Engineer: The target is methylglyoxal synthase.

Target sequence: MVAFAREHVAFLKTCHIVATGTTGQMILDACPELSIRRLKSGPLGGDQQIGALISEGAIDALIFFVDPLSALPHDVDVKALTRLAIVYDIPMALNRATAKAVLRSQTT

Starting nanobody, numbered sequentially: QVQLVESGGGLVQPGRSLRLSCAASGYTISKAYMAWYRQAPGKQRELVASISRLFGDKYADSVKGRFTISRDNGKNTVYLQMNSLKPEDTAVYYCNVRFRGYWGQGTQVTVSS

Here is the predicted structure of the unmutated complex.
């Protein structure tokens, strides 16, 4: 996530970004110019807060990188967020390649 | 069918103001992430201003303090108030729904003495 944010800082500066507490802090540390609203950490309900925002129509794209080597505790949260993104028809990326494609579509 | 129709462009002298409108049909803008882009001849399209329902508005550095984005949900319309216009603001201005791929046709703004 941090490497992706560094690569796309020029575009991401134009966005309002919502992130879980730990992920948001890591991105801010690397890219302090980004406008990030930090939610709770994932273990403390940050993913549920993102889901609530999706259901309210406040999220216009979801970028959520899955780590397959440590994914078991996240698997329910990943499925819940992906289901909501499908229900509300918002662009979604679960890996860096798809996330790059989502961002590139915004410049053409 | 989604349509975005920009209007309000024209030829104006430096220091004057214009207000652009983007009327939407087939799409409700009240919760949408709306943006204005501009493209000058020979240049890349650049973001000018954006407005989010819950997270507010943002502006390119080149227009901060001079331009204001707003919306009227009752008219399903987004506005760009452009004050203190400069020759470098000359461009085609486009309305866009961010992350949805809907674009208007553009309206020409020319700032010249």
């Amino acid at each position: 996530m941090v490497a992706f944010a560094r690569e796309h800082v020029a575009f991401l500066k134009t966005c309002h970004i919502v992130a879980t507490g730990t992920t948001g802090q890591m991105i801010l540390d690397a890219c302090p110019e980004l406008s990030i609203r930090r939610l709770k950490s994932g273990p403390l309900g940050g993913d549920q807060q993102i889901g609530a925002l999706i259901s309210e129509g406040a999220i216009d794209a979801l970028i959520f990188f899955v780590d397959p080597l440590s994914a078991l505790p996240h698997d329910v949260d990943v499925k819940a967020l992906t289901r909501l993104a499908i229900v509300y028809d918002i662009p979604m990326a679960l890996n860096r390649a798809t996330a790059k494609a989502v961002l590139r579509s915004q410049t053409t | 069918q989604v349509q975005l129709v920009e209007s309000g462009g024209g030829l104006v002298q430096p220091g004057r103001s214009l207000r652009l409108s983007c009327a939407a049909s087939g799409y409700t803008i009240s919760k949408a992430y709306m943006a204005w882009y501009r493209q000058a001849p020979g240049k890349q399209r650049e973001l000018v201003a954006s407005i989010s329902r819950l997270f507010g508005d943002k502006y390119a550095d080149s227009v901060k303090g001079r331009f204001t984005i707003s919306r009227d949900n009752g008219k399903n319309t987004v506005y760009l108030q452009m004050n203190s216009l400069k020759p470098e603001d000359t461009a085609v201005y486009y309305c866009n729904v961010r992350f949805r791929g809907y674009w208007g046709q553009g309206t020409q703004v020319t700032v010249s003495s």

Analyst: The complexes are computer models, and the binding outcomes are predictions drawn from them, not measurements.

Engineer: The first step puts phenylalanine in place of Arg100, in the binder's CDR3 loop. What happens?

Analyst: It is predicted to bind more weakly, so the starting design remains the incumbent, our best so far. Arg100 forms a salt bridge with target Asp89 and hydrogen-bonds to its backbone. Phenylalanine can do neither, and resting against target Pro91 apparently does not compensate.

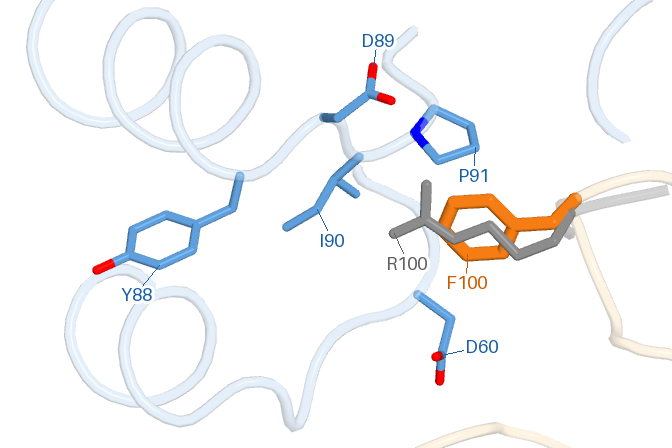
Phenylalanine (orange) in place of Arg100 (gray), with target residues including Asp89, Ile90 and Pro91 in blue. The close-ups each come from a single predicted structure, whose polar contacts are dashed; the discussion ignores those that don't recur across predictions.

Engineer: What about glutamine in place of Ser52 and serine in place of Asp57 in CDR2, with proline for Arg98 and lysine for Phe99 in CDR3?

Analyst: That variant is predicted to bind far more weakly, and has no reliable pose. In the incumbent, Arg98 hydrogen-bonds to target Thr14, while Phe99 nestles among target Phe11, Asp60, Ala61, Val102 and Gln106. A charge may suit that partly greasy pocket poorly, but no swap is isolated.

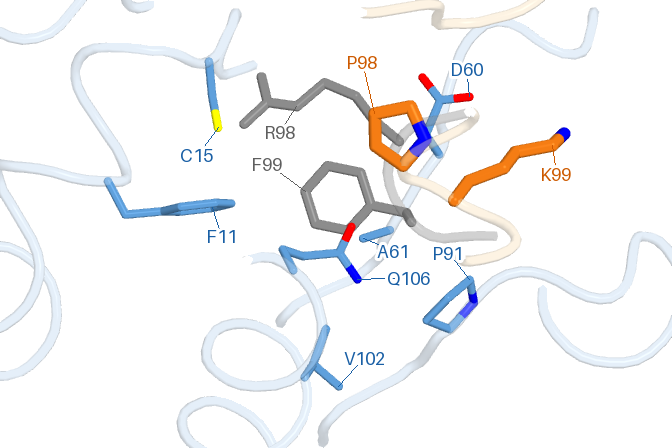
Lysine in place of Phe99 and proline in place of Arg98, overlaid on the earlier pose near target Phe11 and Val102.

Engineer: And histidine in place of CDR1's Tyr33, with threonine for Ser52, lysine for Phe55 and tyrosine for Arg98?

Analyst: Predicted binding is weaker. His33 hydrogen-bonds to target Asp60 but drops tyrosine's bonds to the target backbone at Thr14 and His16. Lys55 reaches target Ser35 but gives up the ring's packing on target Val18 and Arg37. Tyr98 still bonds to target Thr14, though not its backbone. New bonds to target Gln106 seem insufficient to offset these losses.

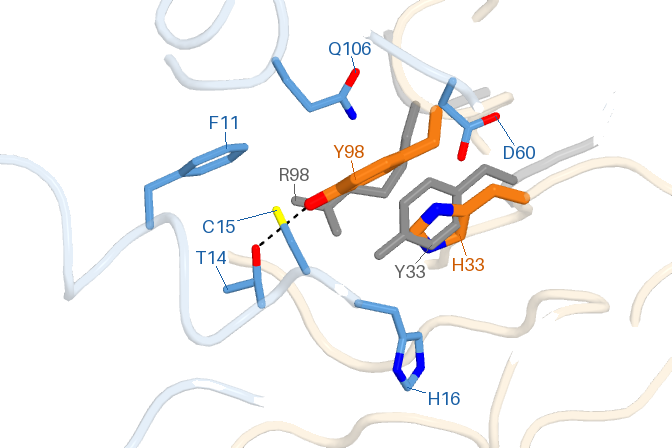
Tyrosine in place of Arg98 and histidine in place of Tyr33, near target Thr14, Asp60 and Gln106.

Engineer: How does the binder fare with aspartate in place of Gly56 and leucine in place of Phe99?

Analyst: It is predicted to bind far more weakly, with no dependable placement. Leucine may fill the Phe99 pocket poorly, or aspartate may disturb Gly56's backbone bond to target His16.

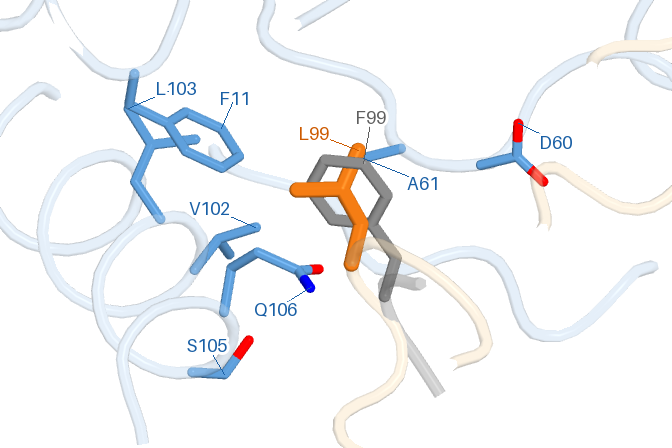
Leucine in place of Phe99, among target Phe11, Ala61 and Val102.

Engineer: Suppose it takes leucine in place of Tyr33, isoleucine for Arg53, glutamine for Leu54 and serine for Phe99?

Analyst: Much weaker binding is predicted, and the pose is uncertain. The swaps remove the pocket-filling ring and side chains that bond to the target backbone at Thr14, His16 and Glu56. Any of these losses could contribute.

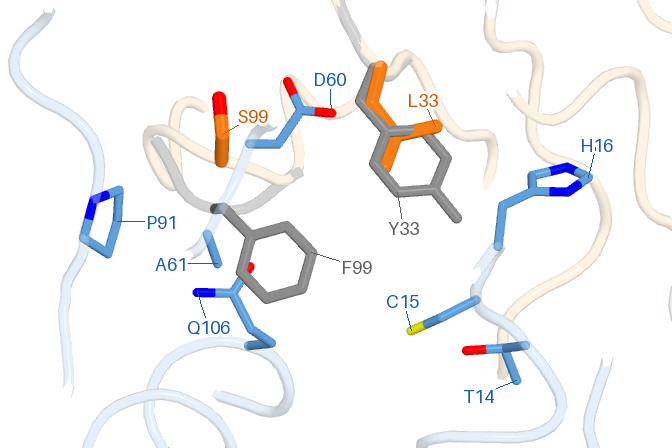
Serine in place of Phe99 and leucine in place of Tyr33, overlaid on the earlier pose near target His16 and Asp60.

Engineer: What about lysine in place of Leu54 and proline in place of Gly56, both in CDR2?

Analyst: This design is predicted to bind more tightly and becomes the incumbent, carrying both swaps forward. Lys54 keeps leucine's contact with target Ala58 and adds a salt bridge to Glu56 on a target helix. Pro56 retains the backbone bond to target His16 and packs against it. Nearby, binder Phe55 loses its own bond to that histidine, while binder Lys58 gains one to target Cys15. The charge pair plausibly helps, though the swaps are not separated.

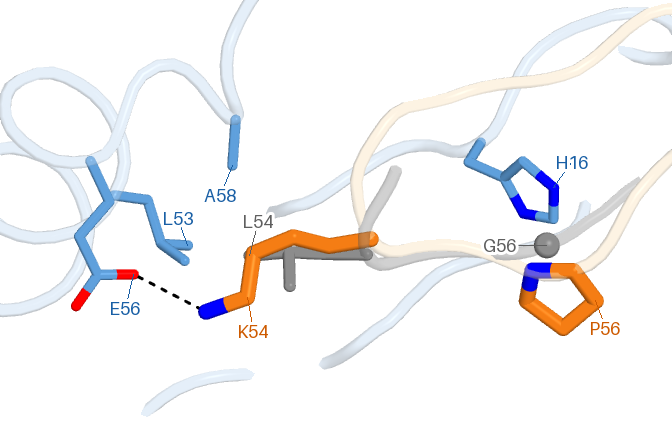
Lysine in place of Leu54 and proline in place of Gly56, with target His16, Glu56 and Ala58.

Engineer: On that incumbent, what follows from leucine in place of Tyr33, leucine for Phe55, tyrosine for Arg98 and methionine for Phe99?

Analyst: The variant is predicted to bind far more weakly and cannot be placed with confidence. Three contacting rings become nonaromatic, and Arg98's bonding group disappears. Greasiness alone may not substitute for shape.

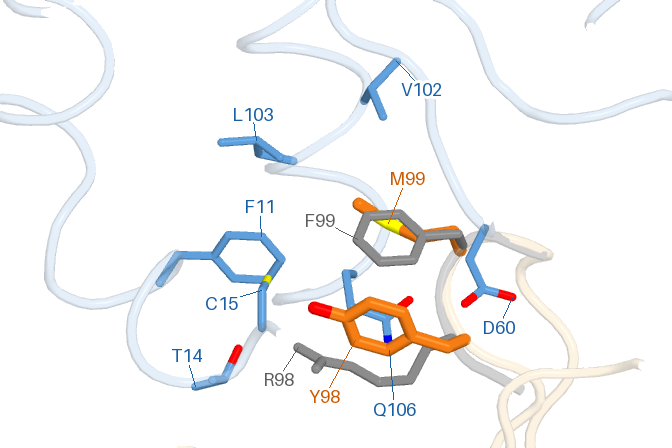
Methionine in place of Phe99 and tyrosine in place of Arg98, near target Phe11, Thr14 and Val102.

Engineer: And phenylalanine in place of the binder's Tyr33, with glycine in place of Ser50?

Analyst: Together they weaken predicted binding. Phe33 still lies against target Asp60 but lacks the hydroxyl that bonds to target Thr14. Gly50 gives up only a glancing contact, and binder Lys58 loses a bond to target Ser35. Either the missing hydroxyl or a looser CDR2 could matter.

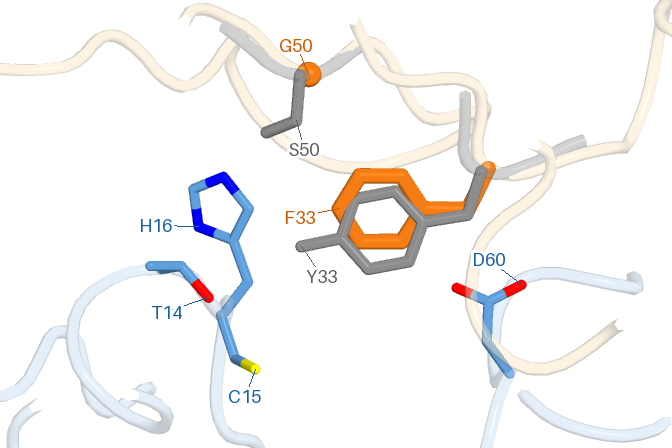
Phenylalanine in place of Tyr33 and glycine in place of Ser50, near target Thr14 and Asp60.

Engineer: The next step has lysine in place of Tyr33 and tyrosine in place of CDR3's Asn96. How does it compare?

Analyst: It is predicted to bind more weakly. Tyr96 hydrogen-bonds to target Gln106, which asparagine only grazes. However, Lys33 loses the bond to target Thr14, and binder Lys58 the one to target Cys15, perhaps outweighing that gain.

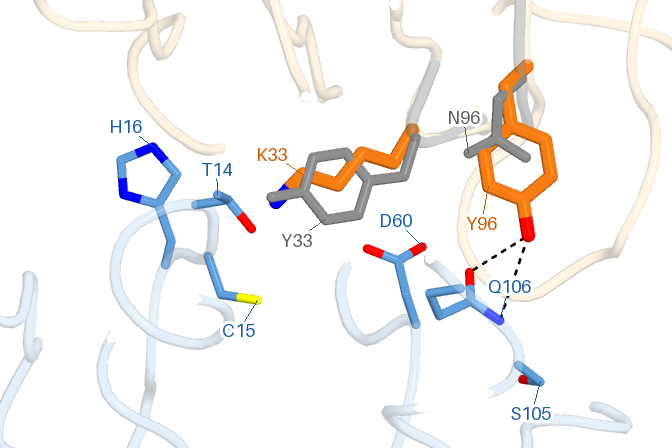
Lysine in place of Tyr33 and tyrosine in place of Asn96, with target Thr14, Asp60 and Gln106.

Engineer: What if the binder has asparagine in place of Lys31, serine for Arg53, leucine for Lys54 and isoleucine for Lys58?

Analyst: Predicted binding becomes far weaker. The salt bridge and backbone bond to target Glu56 both vanish. Ile58 still touches target Cys15 and His16, but cannot reproduce lysine's hydrogen bonds to target Lys13, Cys15 and Ser35. These polar links probably matter collectively.

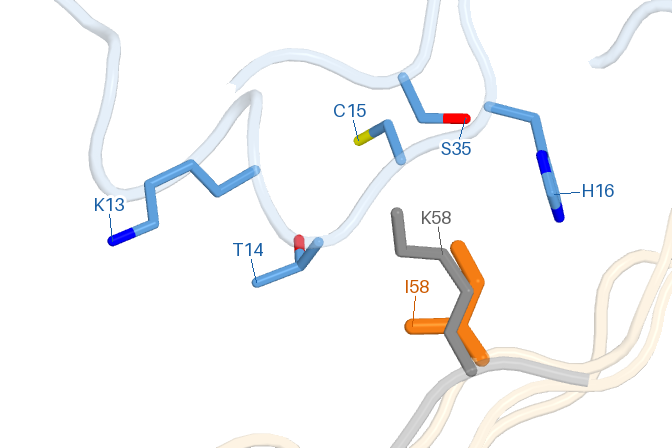
Isoleucine in place of Lys58, beside target Lys13, Cys15, His16 and Ser35.

Engineer: How about lysine in place of Tyr33, arginine for Lys54, serine for Asn96 and tyrosine for Arg98?

Analyst: This binder is predicted to bind far more weakly, with no trustworthy pose even though Phe99 remains. Both side chains that hydrogen-bond to target Thr14 change, but an earlier variant altered at both keeps a pose, so that is at most a partial explanation.

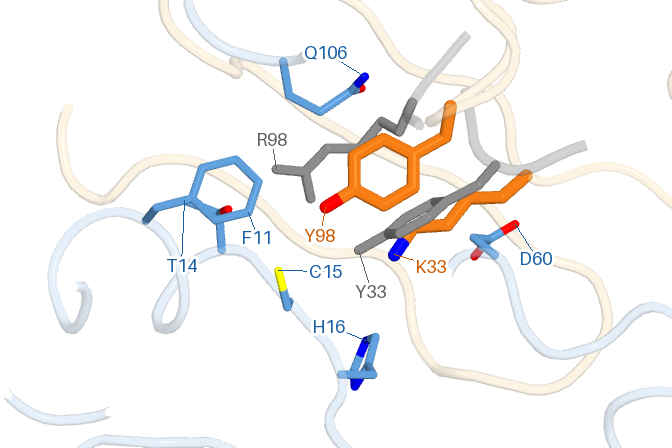
Tyrosine in place of Arg98 and lysine in place of Tyr33, around target Thr14 and His16.

Engineer: And within CDR3, isoleucine in place of Phe99 with lysine in place of Arg100?

Analyst: The prediction is much weaker binding, without a settled pose. Hydrophobicity and charge are preserved, which suggests that geometry counts: branched isoleucine is no flat ring, and lysine offers fewer hydrogen-bond donors than arginine.

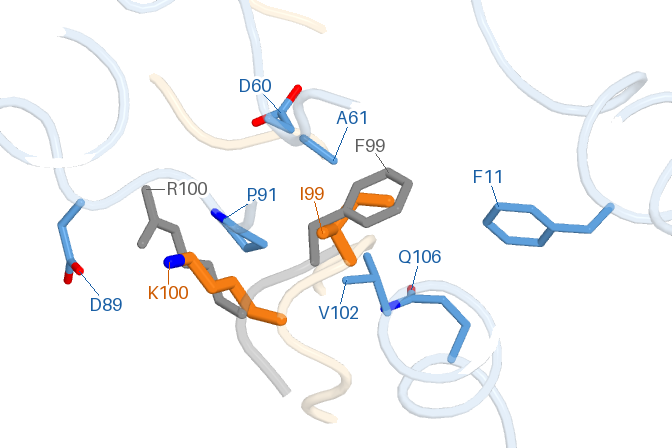
Isoleucine in place of Phe99 and lysine in place of Arg100, with target Phe11, Asp89 and Val102.

Engineer: What does histidine in place of Tyr33 do alongside leucine in place of Arg100?

Analyst: The design is predicted to bind more weakly. His33 trades a bond to target Thr14 for one to target Asp60. Leu100 touches target Pro91 and forfeits the links to target Asp89, as phenylalanine does, again suggesting that this position needs its charge.

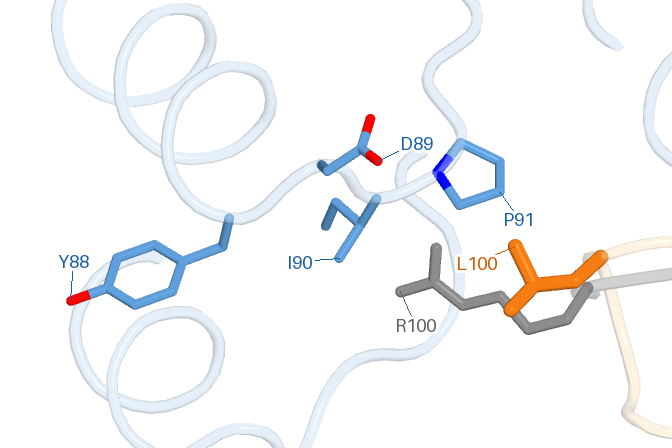
Leucine in place of Arg100, near target Asp89 and Pro91.

Engineer: What about tyrosine in place of Arg53 alone, in CDR2?

Analyst: That variant is predicted to bind more tightly and takes over as incumbent. Arginine's bond to the backbone of target Glu56 goes, but binder Lys31 now supplies one, while Tyr53 leans on target Ala58. The interface seems to gain packing without sacrificing the polar link.

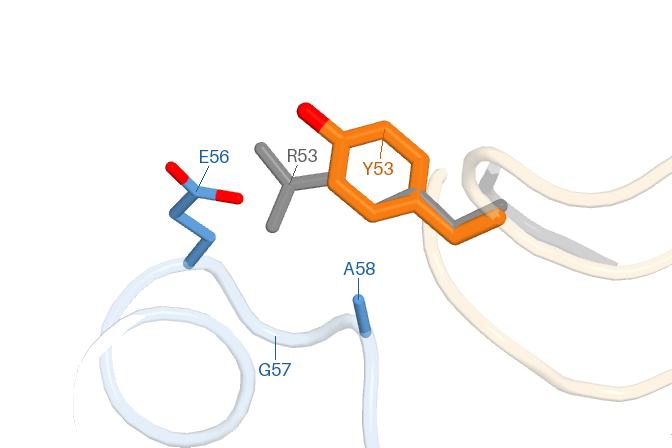
Tyrosine in place of Arg53, beside target Glu56, Gly57 and Ala58.

Engineer: And threonine in place of Asp57 in the same loop?

Analyst: Predicted binding is essentially unchanged, so the incumbent keeps aspartate. Neither side chain holds a steady contact with the target, which probably explains the indifference.

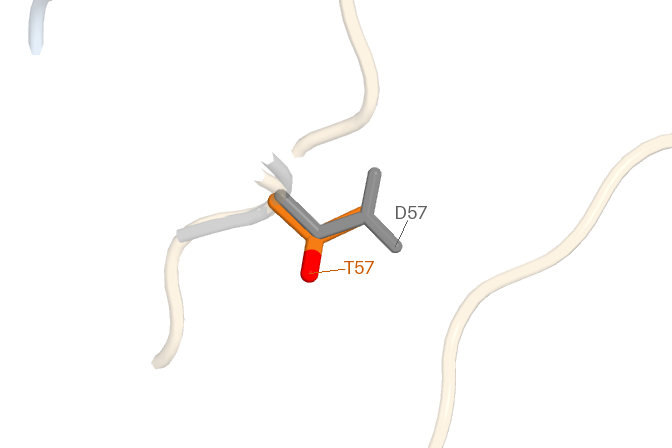
Threonine in place of Asp57, with no target residue close enough to draw.

Engineer: How does asparagine in place of the binder's Phe55 fare?

Analyst: It is predicted to bind more weakly. Phenylalanine spans target His16 and the strand residues Val18 and Arg37, whereas asparagine reaches only His16. Binder Lys58 also loses its bond to target Ser35. This patch appears to reward a broad ring.

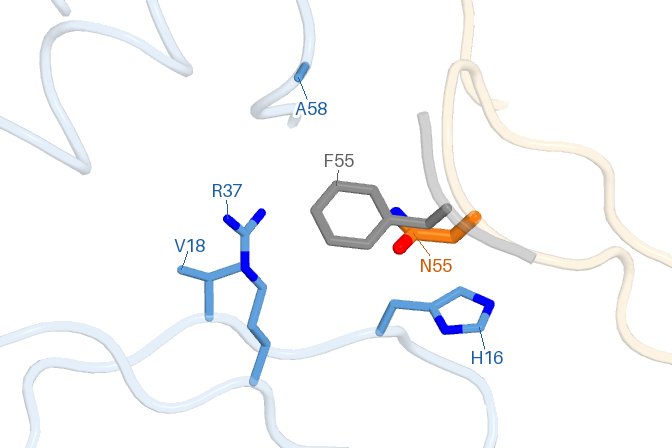
Asparagine in place of Phe55, with target His16, Val18 and Arg37.

Engineer: In CDR1, what comes of asparagine in place of Lys31 and lysine in place of Tyr33?

Analyst: Weaker binding is predicted. Asn31 preserves the bond to target Glu56, while Lys33 stays against target Asp60 without bonding to target Thr14. That makes position 33 the likelier cause, though it is not isolated.

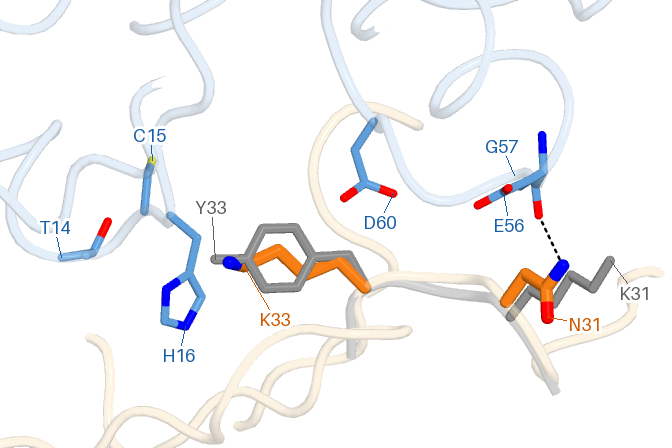
Lysine in place of Tyr33 and asparagine in place of Lys31, near target Thr14, Glu56 and Asp60.

Engineer: What about arginine in place of Tyr33, tyrosine for Arg98, leucine for Phe99 and serine for Arg100?

Analyst: The binder is predicted to bind far more weakly, and no convincing pose emerges. CDR3's side chains for target Thr14, the Phe11 pocket and Asp89 all change together, probably removing too much support.

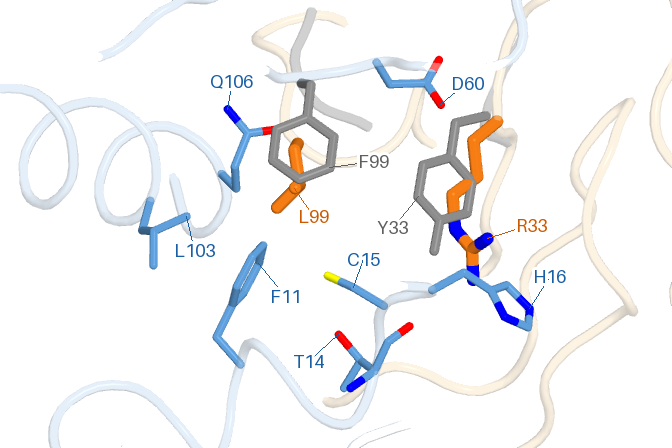
Leucine in place of Phe99 and arginine in place of Tyr33, overlaid on the earlier pose near target Phe11 and Asp60.

Engineer: And asparagine in place of Thr28, phenylalanine for Tyr33, tryptophan for Phe55 and glycine for Pro56?

Analyst: This design is predicted to bind more tightly, and all four swaps are kept. Trp55 covers target His16, Val18 and Arg37, extends to target Leu53, and hydrogen-bonds to the backbone of target Ala58, which phenylalanine's ring cannot do. Its own backbone bonds to target His16, as does that of binder Gly56. Asn28 makes no lasting contact, and Phe33 loses the bond to target Thr14. Tryptophan looks the likeliest contributor, but this step cannot assign credit.

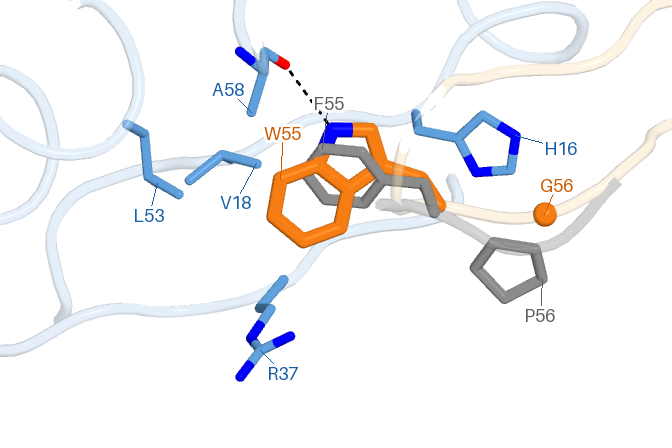
Tryptophan in place of Phe55 and glycine in place of Pro56, with target His16, Val18, Arg37, Leu53 and Ala58.

Engineer: Which design is best overall?

Analyst: That incumbent, which is predicted to bind far more tightly than the start, with a confidently modeled interface. It carries Asn28, Phe33, Tyr53, Lys54 and Trp55, with position 56 back to glycine.

Final sequence: QVQLVESGGGLVQPGRSLRLSCAASGYNISKAFMAWYRQAPGKQRELVASISYKWGDKYADSVKGRFTISRDNGKNTVYLQMNSLKPEDTAVYYCNVRFRGYWGQGTQVTVSS

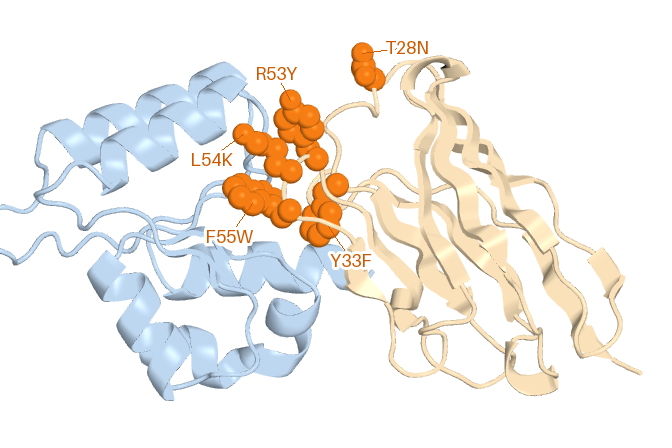
The final complex, with the target pale blue, the binder pale orange and side chains that differ from the start as orange spheres.

Engineer: So what does this target want from a binder?

Analyst: In CDR3, the predictions favor Arg100 against target Asp89, Phe99 in the pocket by target Phe11 and Val102, and Arg98 bonding to target Thr14. Every variant lacking Phe99 loses a reliable pose, although positions 98 and 99 never change alone.

In CDR2, they favor tyrosine at 53 beside target Ala58, lysine at 54 for target Glu56, a large aromatic at 55 across target His16, Val18 and Arg37, and lysine at 58 for the target backbone. At binder position 33, tyrosine or phenylalanine fits against target Asp60, and the hydroxyl is dispensable in at least one combination.

They argue against trading charged anchors for hydrophobic side chains, shrinking the rings at 55 or 99, and assuming that similar chemistry can replace a matching shape.